Interviewer: This site asks a binder to cover greasy helical surfaces while accommodating the charged side chains around them. The target is a STAS/SEC14 domain-containing protein from Cytophagales.

Its sequence is: MDLLYQSADDCANSYIDTASNYYLIRLQKKVNETDYKAAYSAVLESAKNKSYNKIVLSMKDNEASPLSVSFSARSWFASYFSPKFYEMAEKNVTAAIVKPKTKFQNNMVNVIKGVIDKASIEIRVEYFDNEDEAREWIKNLI

The starting minibinder, 80 residues long, is: MDEFEAAFEVLKKKIESRGGKITEDDRISFIVIVGFLFDSVDEEEIEKKFADKLKKVDLNNAEEVLKLLKEMLEAIKEAQ

This is the structural model for those sequences.
Amino acid sequence: MDLLYQSADDCANSYIDTASNYYLIRLQKKVNETDYKAAYSAVLESAKNKSYNKIVLSMKDNEASPLSVSFSARSWFASYFSPKFYEMAEKNVTAAIVKPKTKFQNNMVNVIKGVIDKASIEIRVEYFDNEDEAREWIKNLI
Amino acid sequence: MDEFEAAFEVLKKKIESRGGKITEDDRISFIVIVGFLFDSVDEEEIEKKFADKLKKVDLNNAEEVLKLLKEMLEAIKEAQ
Repeated sequence: MDLLYQSADDCANSYIDTASNYYLIRLQKKVNETDYKAAYSAVLESAKNKSYNKIVLSMKDNEASPLSVSFSARSWFASYFSPKFYEMAEKNVTAAIVKPKTKFQNNMVNVIKGVIDKASIEIRVEYFDNEDEAREWIKNLI
Repeated sequence: MDEFEAAFEVLKKKIESRGGKITEDDRISFIVIVGFLFDSVDEEEIEKKFADKLKKVDLNNAEEVLKLLKEMLEAIKEAQ
């Protein structure tokens, strides 16, 4: 994997894998808004020149939870990054999300997939307990 | 929770700026916000209540979409 953005403390890094045509964003520790946006923005900038539509969103510990990031960062991700990446990926996105699964999260994954289907949006989402599993899954997709 | 309310307000303002018309981008934003809300709660009753409502919501109806998001935000605030 090649580096697209590296924060000073490695709290938010982004990468491109040109061998398997996917992006990876790795969040860990305490994530600040500047590095959060920069890591995701580097993926958008790369996407202008690539047609990759696969992404791994990796949260390595509980401190990297999206809930620990500022309002501005979360609003930006929901309202700007997500629709923009979908468009740049030619409206077909596969996302592997790395976080510990719980009984609640498992139940809600099926609900979210049903909402995606209902929205007529080509987004495939899968959840994983660790980054190695998520990366293997992404690499083996056609 | 104030952060999720602000994400809701951003989506609401975008929809209102188009006279209440929901776009593909708005549906993507809705899905992401719902995901954030479910990450923040660990209550089976809340999950079951909103699972049924999410299956029924008309994603082309701005009033229904925004009403459902507000109900979820309020329920999660109360549970915390």

How do they meet?

Designer: Every structure and every effect on binding here is computed, not measured. The binder's second helix lies across the site, with I28, I31, V32, F36 and F38 against largely hydrophobic surface. Its first helix and the loop after its third flank that contact. Each step makes swaps in the incumbent, the best binder so far.

Interviewer: Briefly, what does E3Y/F30H do to predicted binding?

Designer: It impairs it greatly. E3, in the first helix, touches the target's F71 and forms a salt bridge with its R74, while F30, in the second, rests on the target's V115. The variant has no reliable pose. Losing the charge or making a greasy contact more polar could each contribute.

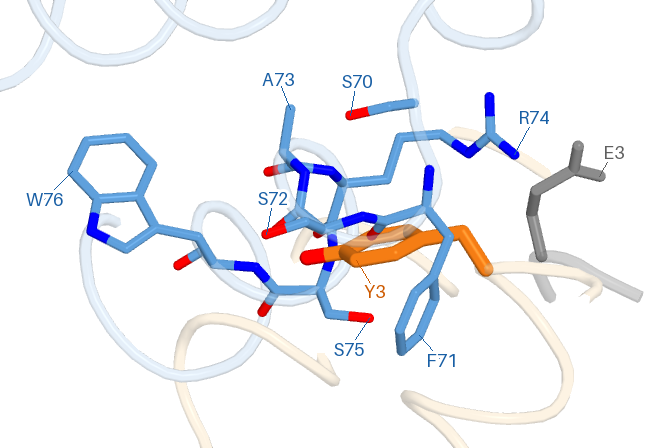
E3Y is overlaid on the earlier pose near target F71, R74 and S75, with the old side chain gray, the new one orange and target residues blue. Here and below, any dashes link polar atoms that lie close in one sampled model; the text counts only contacts that most of the models share.

Interviewer: Is the I28A variant predicted to bind more strongly?

Designer: No, it appears to bind far more weakly. I28 nestles among the target's S82, P83, Y86 and I121, and with alanine there is no dependable pose. A methyl group probably cannot fill that space, which suggests I28 is an anchor.

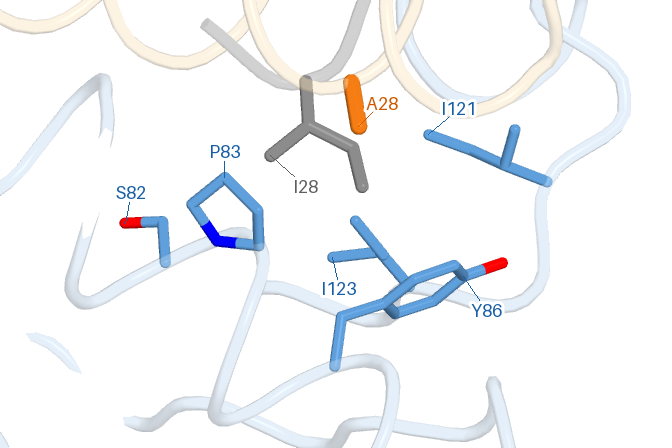
I28A is shown with target S82, P83, Y86, I121 and I123.

Interviewer: Should the target be bound less tightly after E24P/R27K?

Designer: No, more tightly by the prediction, and this becomes the incumbent. Both sit early in the second helix. Proline gives up E24's salt bridge to target K91 and its packing on Y86, but also removes a negative charge near target E87. Lysine keeps R27's contact with target A119, without the backbone hydrogen bond. These contacts do not clearly explain the gain, and neither swap can claim it alone.

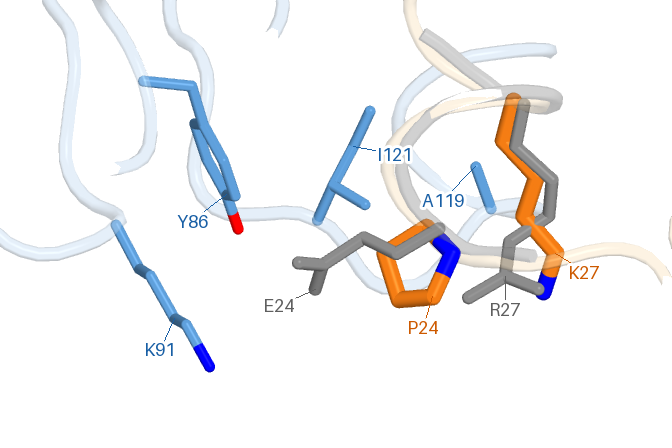
E24P/R27K is shown with target Y86, K91, A119 and I121.

Interviewer: Does V57G make a better or a worse binder?

Designer: A worse one, as modelled. This loop residue hydrogen-bonds to target K118 through its backbone, and glycine keeps that bond. The contacts leave the loss unexplained, though glycine may make the loop too flexible.

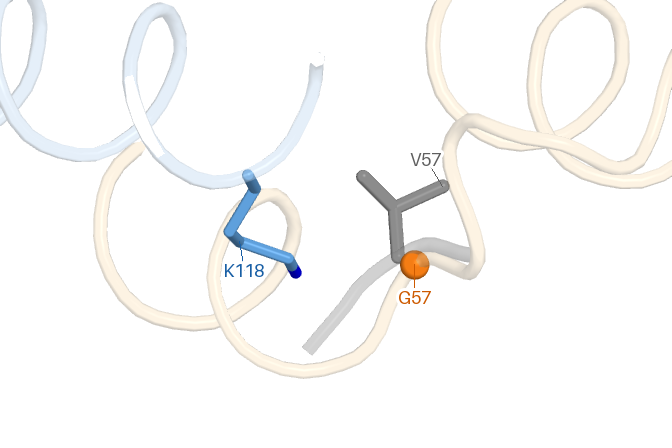
V57G is shown with target K118.

Interviewer: Relative to the incumbent, would D25L/S40D be expected to raise or lower binding?

Designer: Raise it, most likely, so both second-helix swaps carry forward. D25 touches target P83 but sits near the like-charged E87; leucine removes that charge and packs against P83, Y86 and E87. S40 only grazes target L67, whereas aspartate forms a salt bridge with target R74. Both changes make chemical sense, although their shares are unknown.

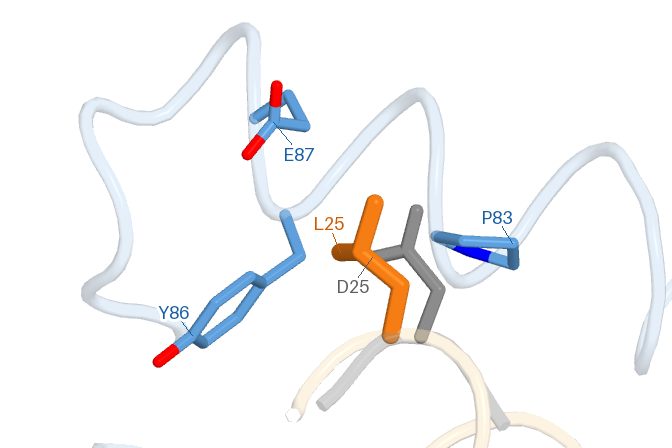
D25L is shown with target P83, Y86 and E87.

Interviewer: And the predicted effect of V10Y/V57Y?

Designer: Binding is badly impaired. In the first helix, tyrosine 10 presses on target S79, which valine only brushes, and the binder's K14 loses its hydrogen bond to that residue's backbone. Tyrosine 57 loses the loop's backbone bond to target K118. The larger rings may displace these polar contacts at both flanks.

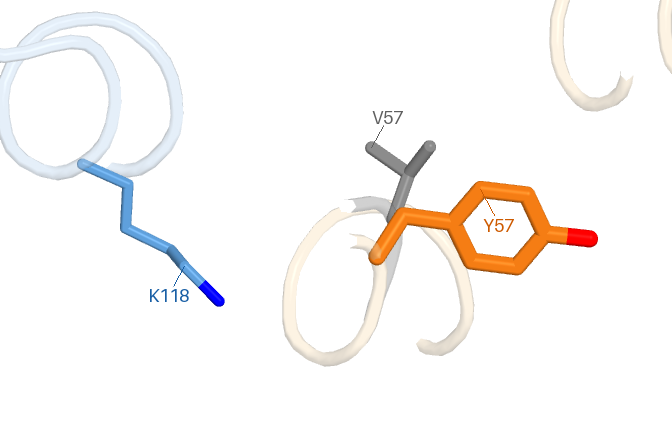
V57Y is shown with target K118.

Interviewer: Is F4M/K27L predicted to bind more strongly?

Designer: No, much more weakly. In the incumbent, F4 lies against target F71 and K27 against target A119, but the variant finds no convincing pose. Methionine gives up an aromatic contact, and leucine replaces a long, charged side chain with a branched, greasy one. Either could be responsible.

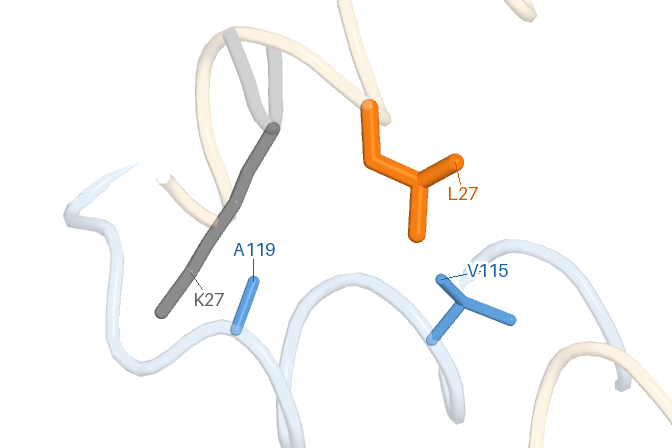
K27L is overlaid on the earlier pose beside target V115 and A119.

Interviewer: Do you expect a looser hold after K14L/F36Y?

Designer: Yes, a much looser one. Leucine cannot make K14's side-chain hydrogen bond to the backbone of target S79, and has no lasting contact. Tyrosine 36 keeps phenylalanine's packing on target R74 and F77, but the binder's A7, L37 and L73 lose touch with target F71. The missing bond is a plausible cause, though the added hydroxyl may matter too.

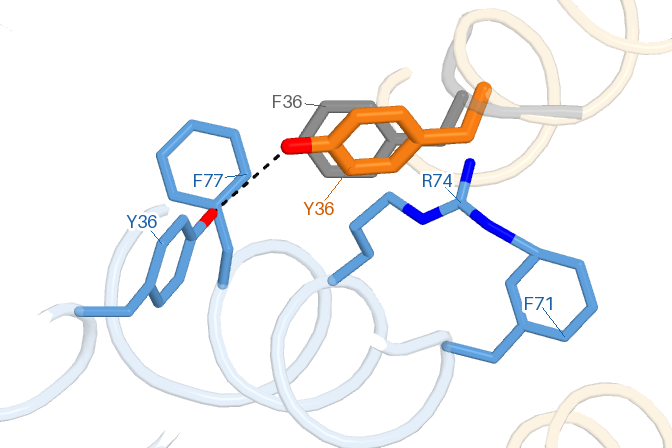
F36Y is shown with the target's Y36, F71, R74 and F77.

Interviewer: Better or worse with E3Q/I28L?

Designer: Predicted to be worse. By now E3 hydrogen-bonds to the backbone of target F71 and S72, and glutamine does the same. Leucine 28 keeps isoleucine's contacts with target S82, Y86 and I123 and adds I121, while the binder's V34 loses target I112. These changes explain little; the altered branching or the lost charge might matter.

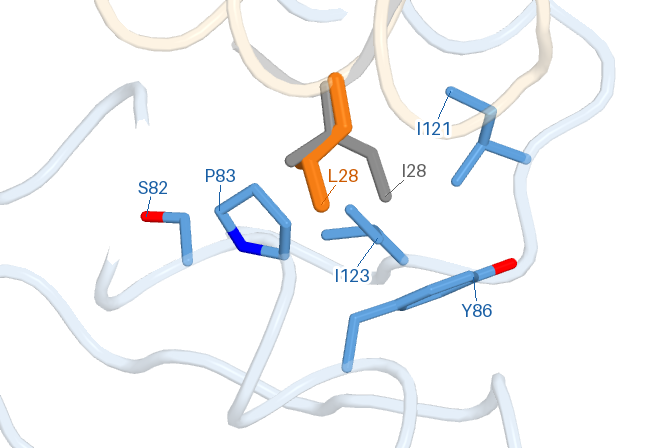
I28L is shown with target S82, P83, Y86, I121 and I123.

Interviewer: Would K27R/F36Y be expected to raise or lower binding?

Designer: Lower it, most likely. Arginine regains its hydrogen bond to the backbone of target A119, and the binder's new tyrosine bonds to the target's own Y36. Yet binder A7 and L73 again leave target F71. Extra hydrogen bonds need not pay for lost packing. F36Y appears in both variants with this pattern, making it suspect without isolating it.

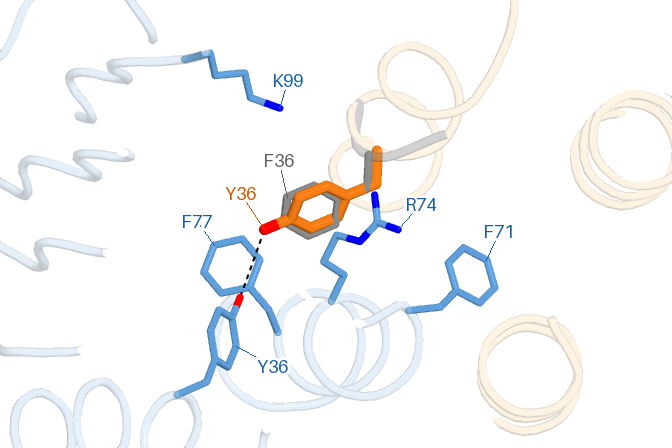
F36Y is shown with the target's Y36, F71, R74, F77 and K99.

Interviewer: Briefly, D40W and binding?

Designer: The prediction is that it impairs it. Tryptophan packs on target L67 but gives up the salt bridge to R74, and binder E3 loses its bonds to the target backbone. This lone swap suggests that position 40 gains more from pairing with the arginine than from greasy bulk.

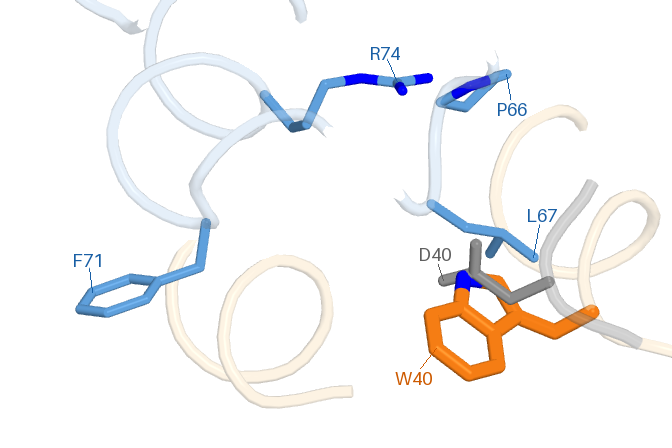
D40W is shown with target P66, L67, F71 and R74.

Interviewer: Does E3D/L54Q appear to bind more strongly?

Designer: No, it is predicted to bind far more weakly. The shorter acid trades E3's bonds to the target backbone for a salt bridge with R74. In the third helix, glutamine keeps L54's contacts with target V115 and K118 but loses V111. A polar amide probably suits those valines poorly, although both swaps change contacts.

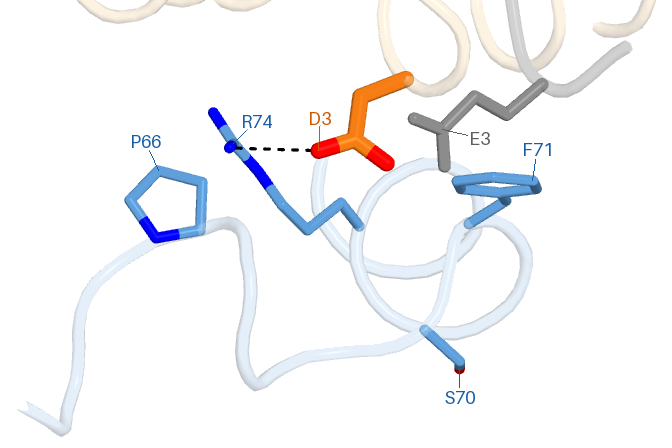
E3D is shown with target P66, S70, F71 and R74, with the old binder overlaid on the new pose.

Interviewer: Will G35K/D40S loosen the modelled grip on the target?

Designer: Yes, it binds less tightly in the prediction. Lysine 35, in the second helix, only skims target I112, as glycine does, along with Y127, so it brings a charge with no evident partner. Serine 40 forfeits the salt bridge to target R74. That fits the tryptophan result, though lysine may share the blame.

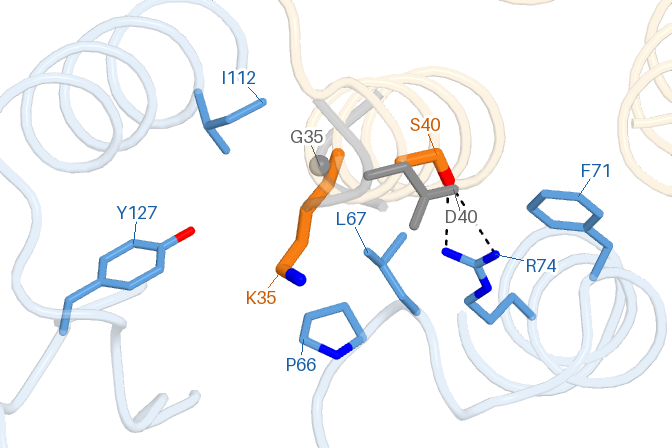
G35K/D40S is shown with target P66, L67, F71, R74, I112 and Y127.

Interviewer: What kind of binder does E3G/D39M give, better or worse?

Designer: A worse binder, as computed. D39 forms a salt bridge with target K99 and a hydrogen bond with Q105; methionine exchanges these for packing on L67 and F104, keeping P66. Glycine 3 leaves target F71 and S72 and bonds to S75 through its backbone. Lost charge pairing could explain the drop, as could glycine's tendency to weaken helices.

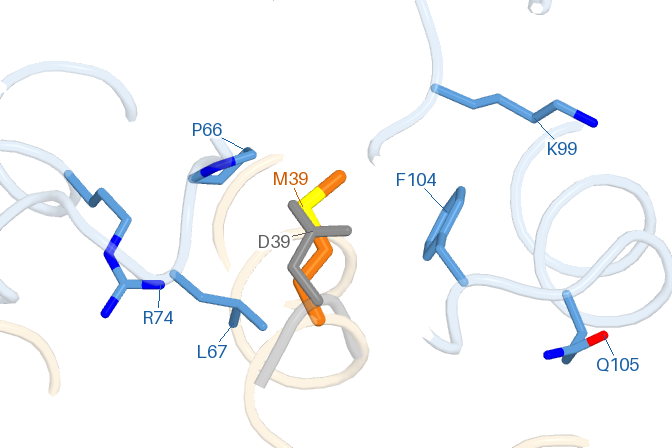
D39M is shown with target P66, L67, R74, K99, F104 and Q105.

Interviewer: Against the incumbent, should E44Y/L59A raise or lower binding?

Designer: It is expected to lower it sharply. Position 44, in the third helix, makes no persistent target contact as either residue. In the loop, L59 covers target V115, K118 and A119, while alanine reaches only A119. That lost coverage is the more direct explanation, but an indirect effect of tyrosine remains possible.

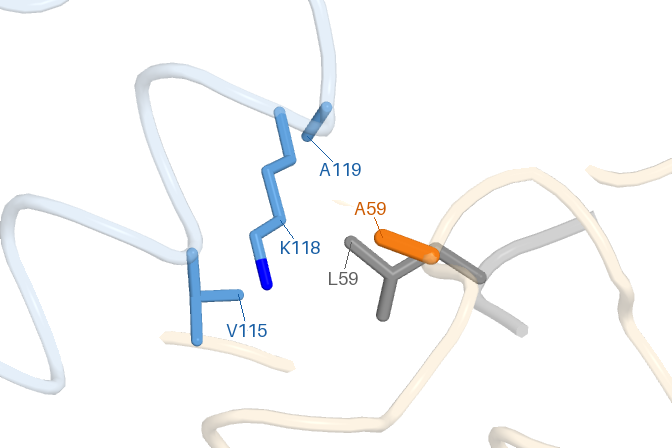
L59A is shown with target V115, K118 and A119.

Interviewer: What does P24E do to predicted binding?

Designer: It improves it, giving a new incumbent. Proline merely grazes target I121, whereas the restored glutamate packs against Y86, hydrogen-bonds to it and forms a salt bridge with K91. Binder I28 also regains target I121. So the proline from an earlier successful pair is not the better residue here, perhaps partly because neighboring position 25 is no longer acidic.

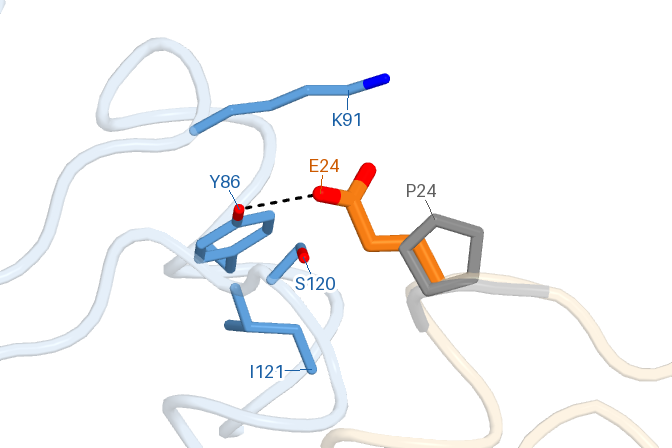
P24E is shown with target Y86, K91, S120 and I121.

Interviewer: Is E3A/L73K predicted to bind more strongly?

Designer: Yes, it appears to, and both swaps are kept. Alanine gives up E3's bonds to the target backbone and sits against F71 and R74. In the fourth helix, lysine drops L73's contact with target F71. Binder M1 and A6 now meet that ring in place of F4 and A7, suggesting that the first helix settles differently. This step alone cannot divide the credit.

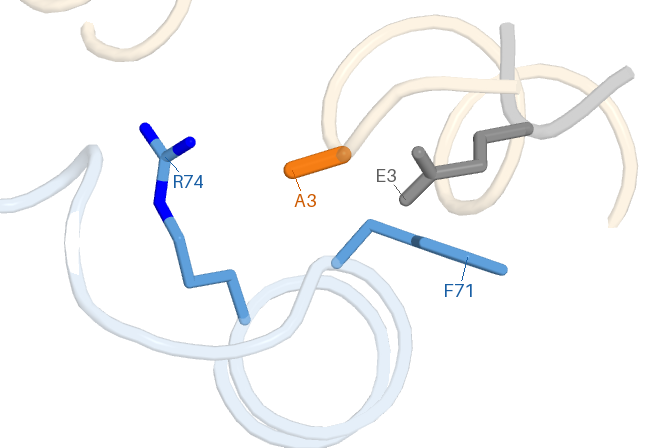
E3A is shown with target F71 and R74, with the old binder overlaid on the new pose.

Interviewer: Should the target be bound less tightly after A3E?

Designer: Yes, far less tightly in the prediction. Glutamate touches target F71 but loses alanine's contact with R74 and recovers none of its earlier hydrogen bonds. Binder M1 and A6 leave F71 as well. With K73 present, alanine is clearly favored over glutamate, probably because it lets the helix sit close.

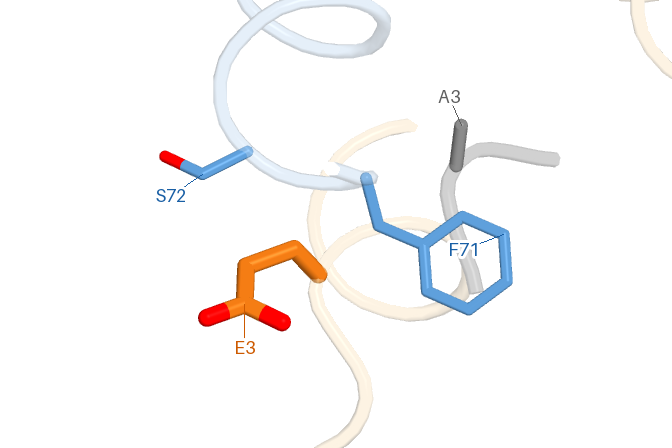
A3E is shown with target F71 and S72, with the old binder overlaid on the new pose.

Interviewer: Which design comes out best overall?

Designer: The incumbent carrying E3A/D25L/R27K/S40D/L73K, with E24 restored. It has a confidently modelled interface and is predicted to bind far better than the start.

Its sequence is: MDAFEAAFEVLKKKIESRGGKITELDKISFIVIVGFLFDDVDEEEIEKKFADKLKKVDLNNAEEVLKLLKEMKEAIKEAQ

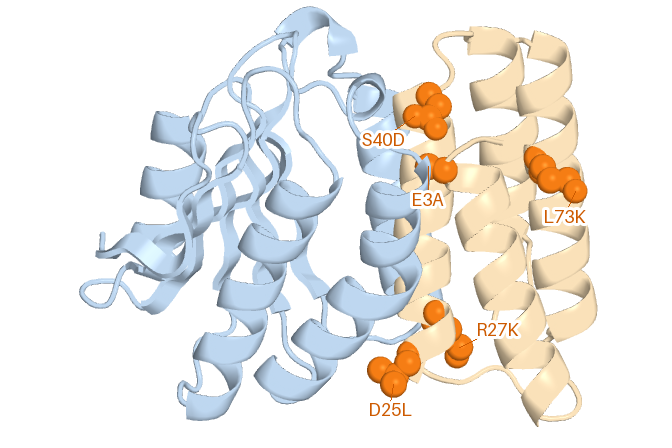
The final complex is shown with the target pale blue, the binder pale orange and side chains that differ from the start as orange spheres.

Interviewer: What does this target want from a binder?

Designer: The predictions favor a hydrophobic second helix with well-placed acids. Binder I28 is the clearest anchor, beside the target's P83, Y86 and I121, and F30, I31, V32, F36 and F38 extend the greasy face. Leucine at 25 appears to suit the neighborhood of target E87. The binder's E24, D39 and D40 pair with the target's K91, K99 and R74, respectively, with direct support from single swaps at 24 and 40.

On the flanks, they favor alanine at binder position 3, alongside K73, and valine at 57, whose backbone meets target K118. Paired swaps more tentatively support keeping K14 for the backbone of target S79, K27 beside target A119, and leucines at 54 and 59 over target V115.

They disfavor shrinking I28, putting glycine at 57, trading salt bridges for greasy contact, and restoring glutamate at 3 in the final setting. An added hydrogen bond or a larger side chain is no guarantee of better predicted binding, especially when neighboring contacts are lost.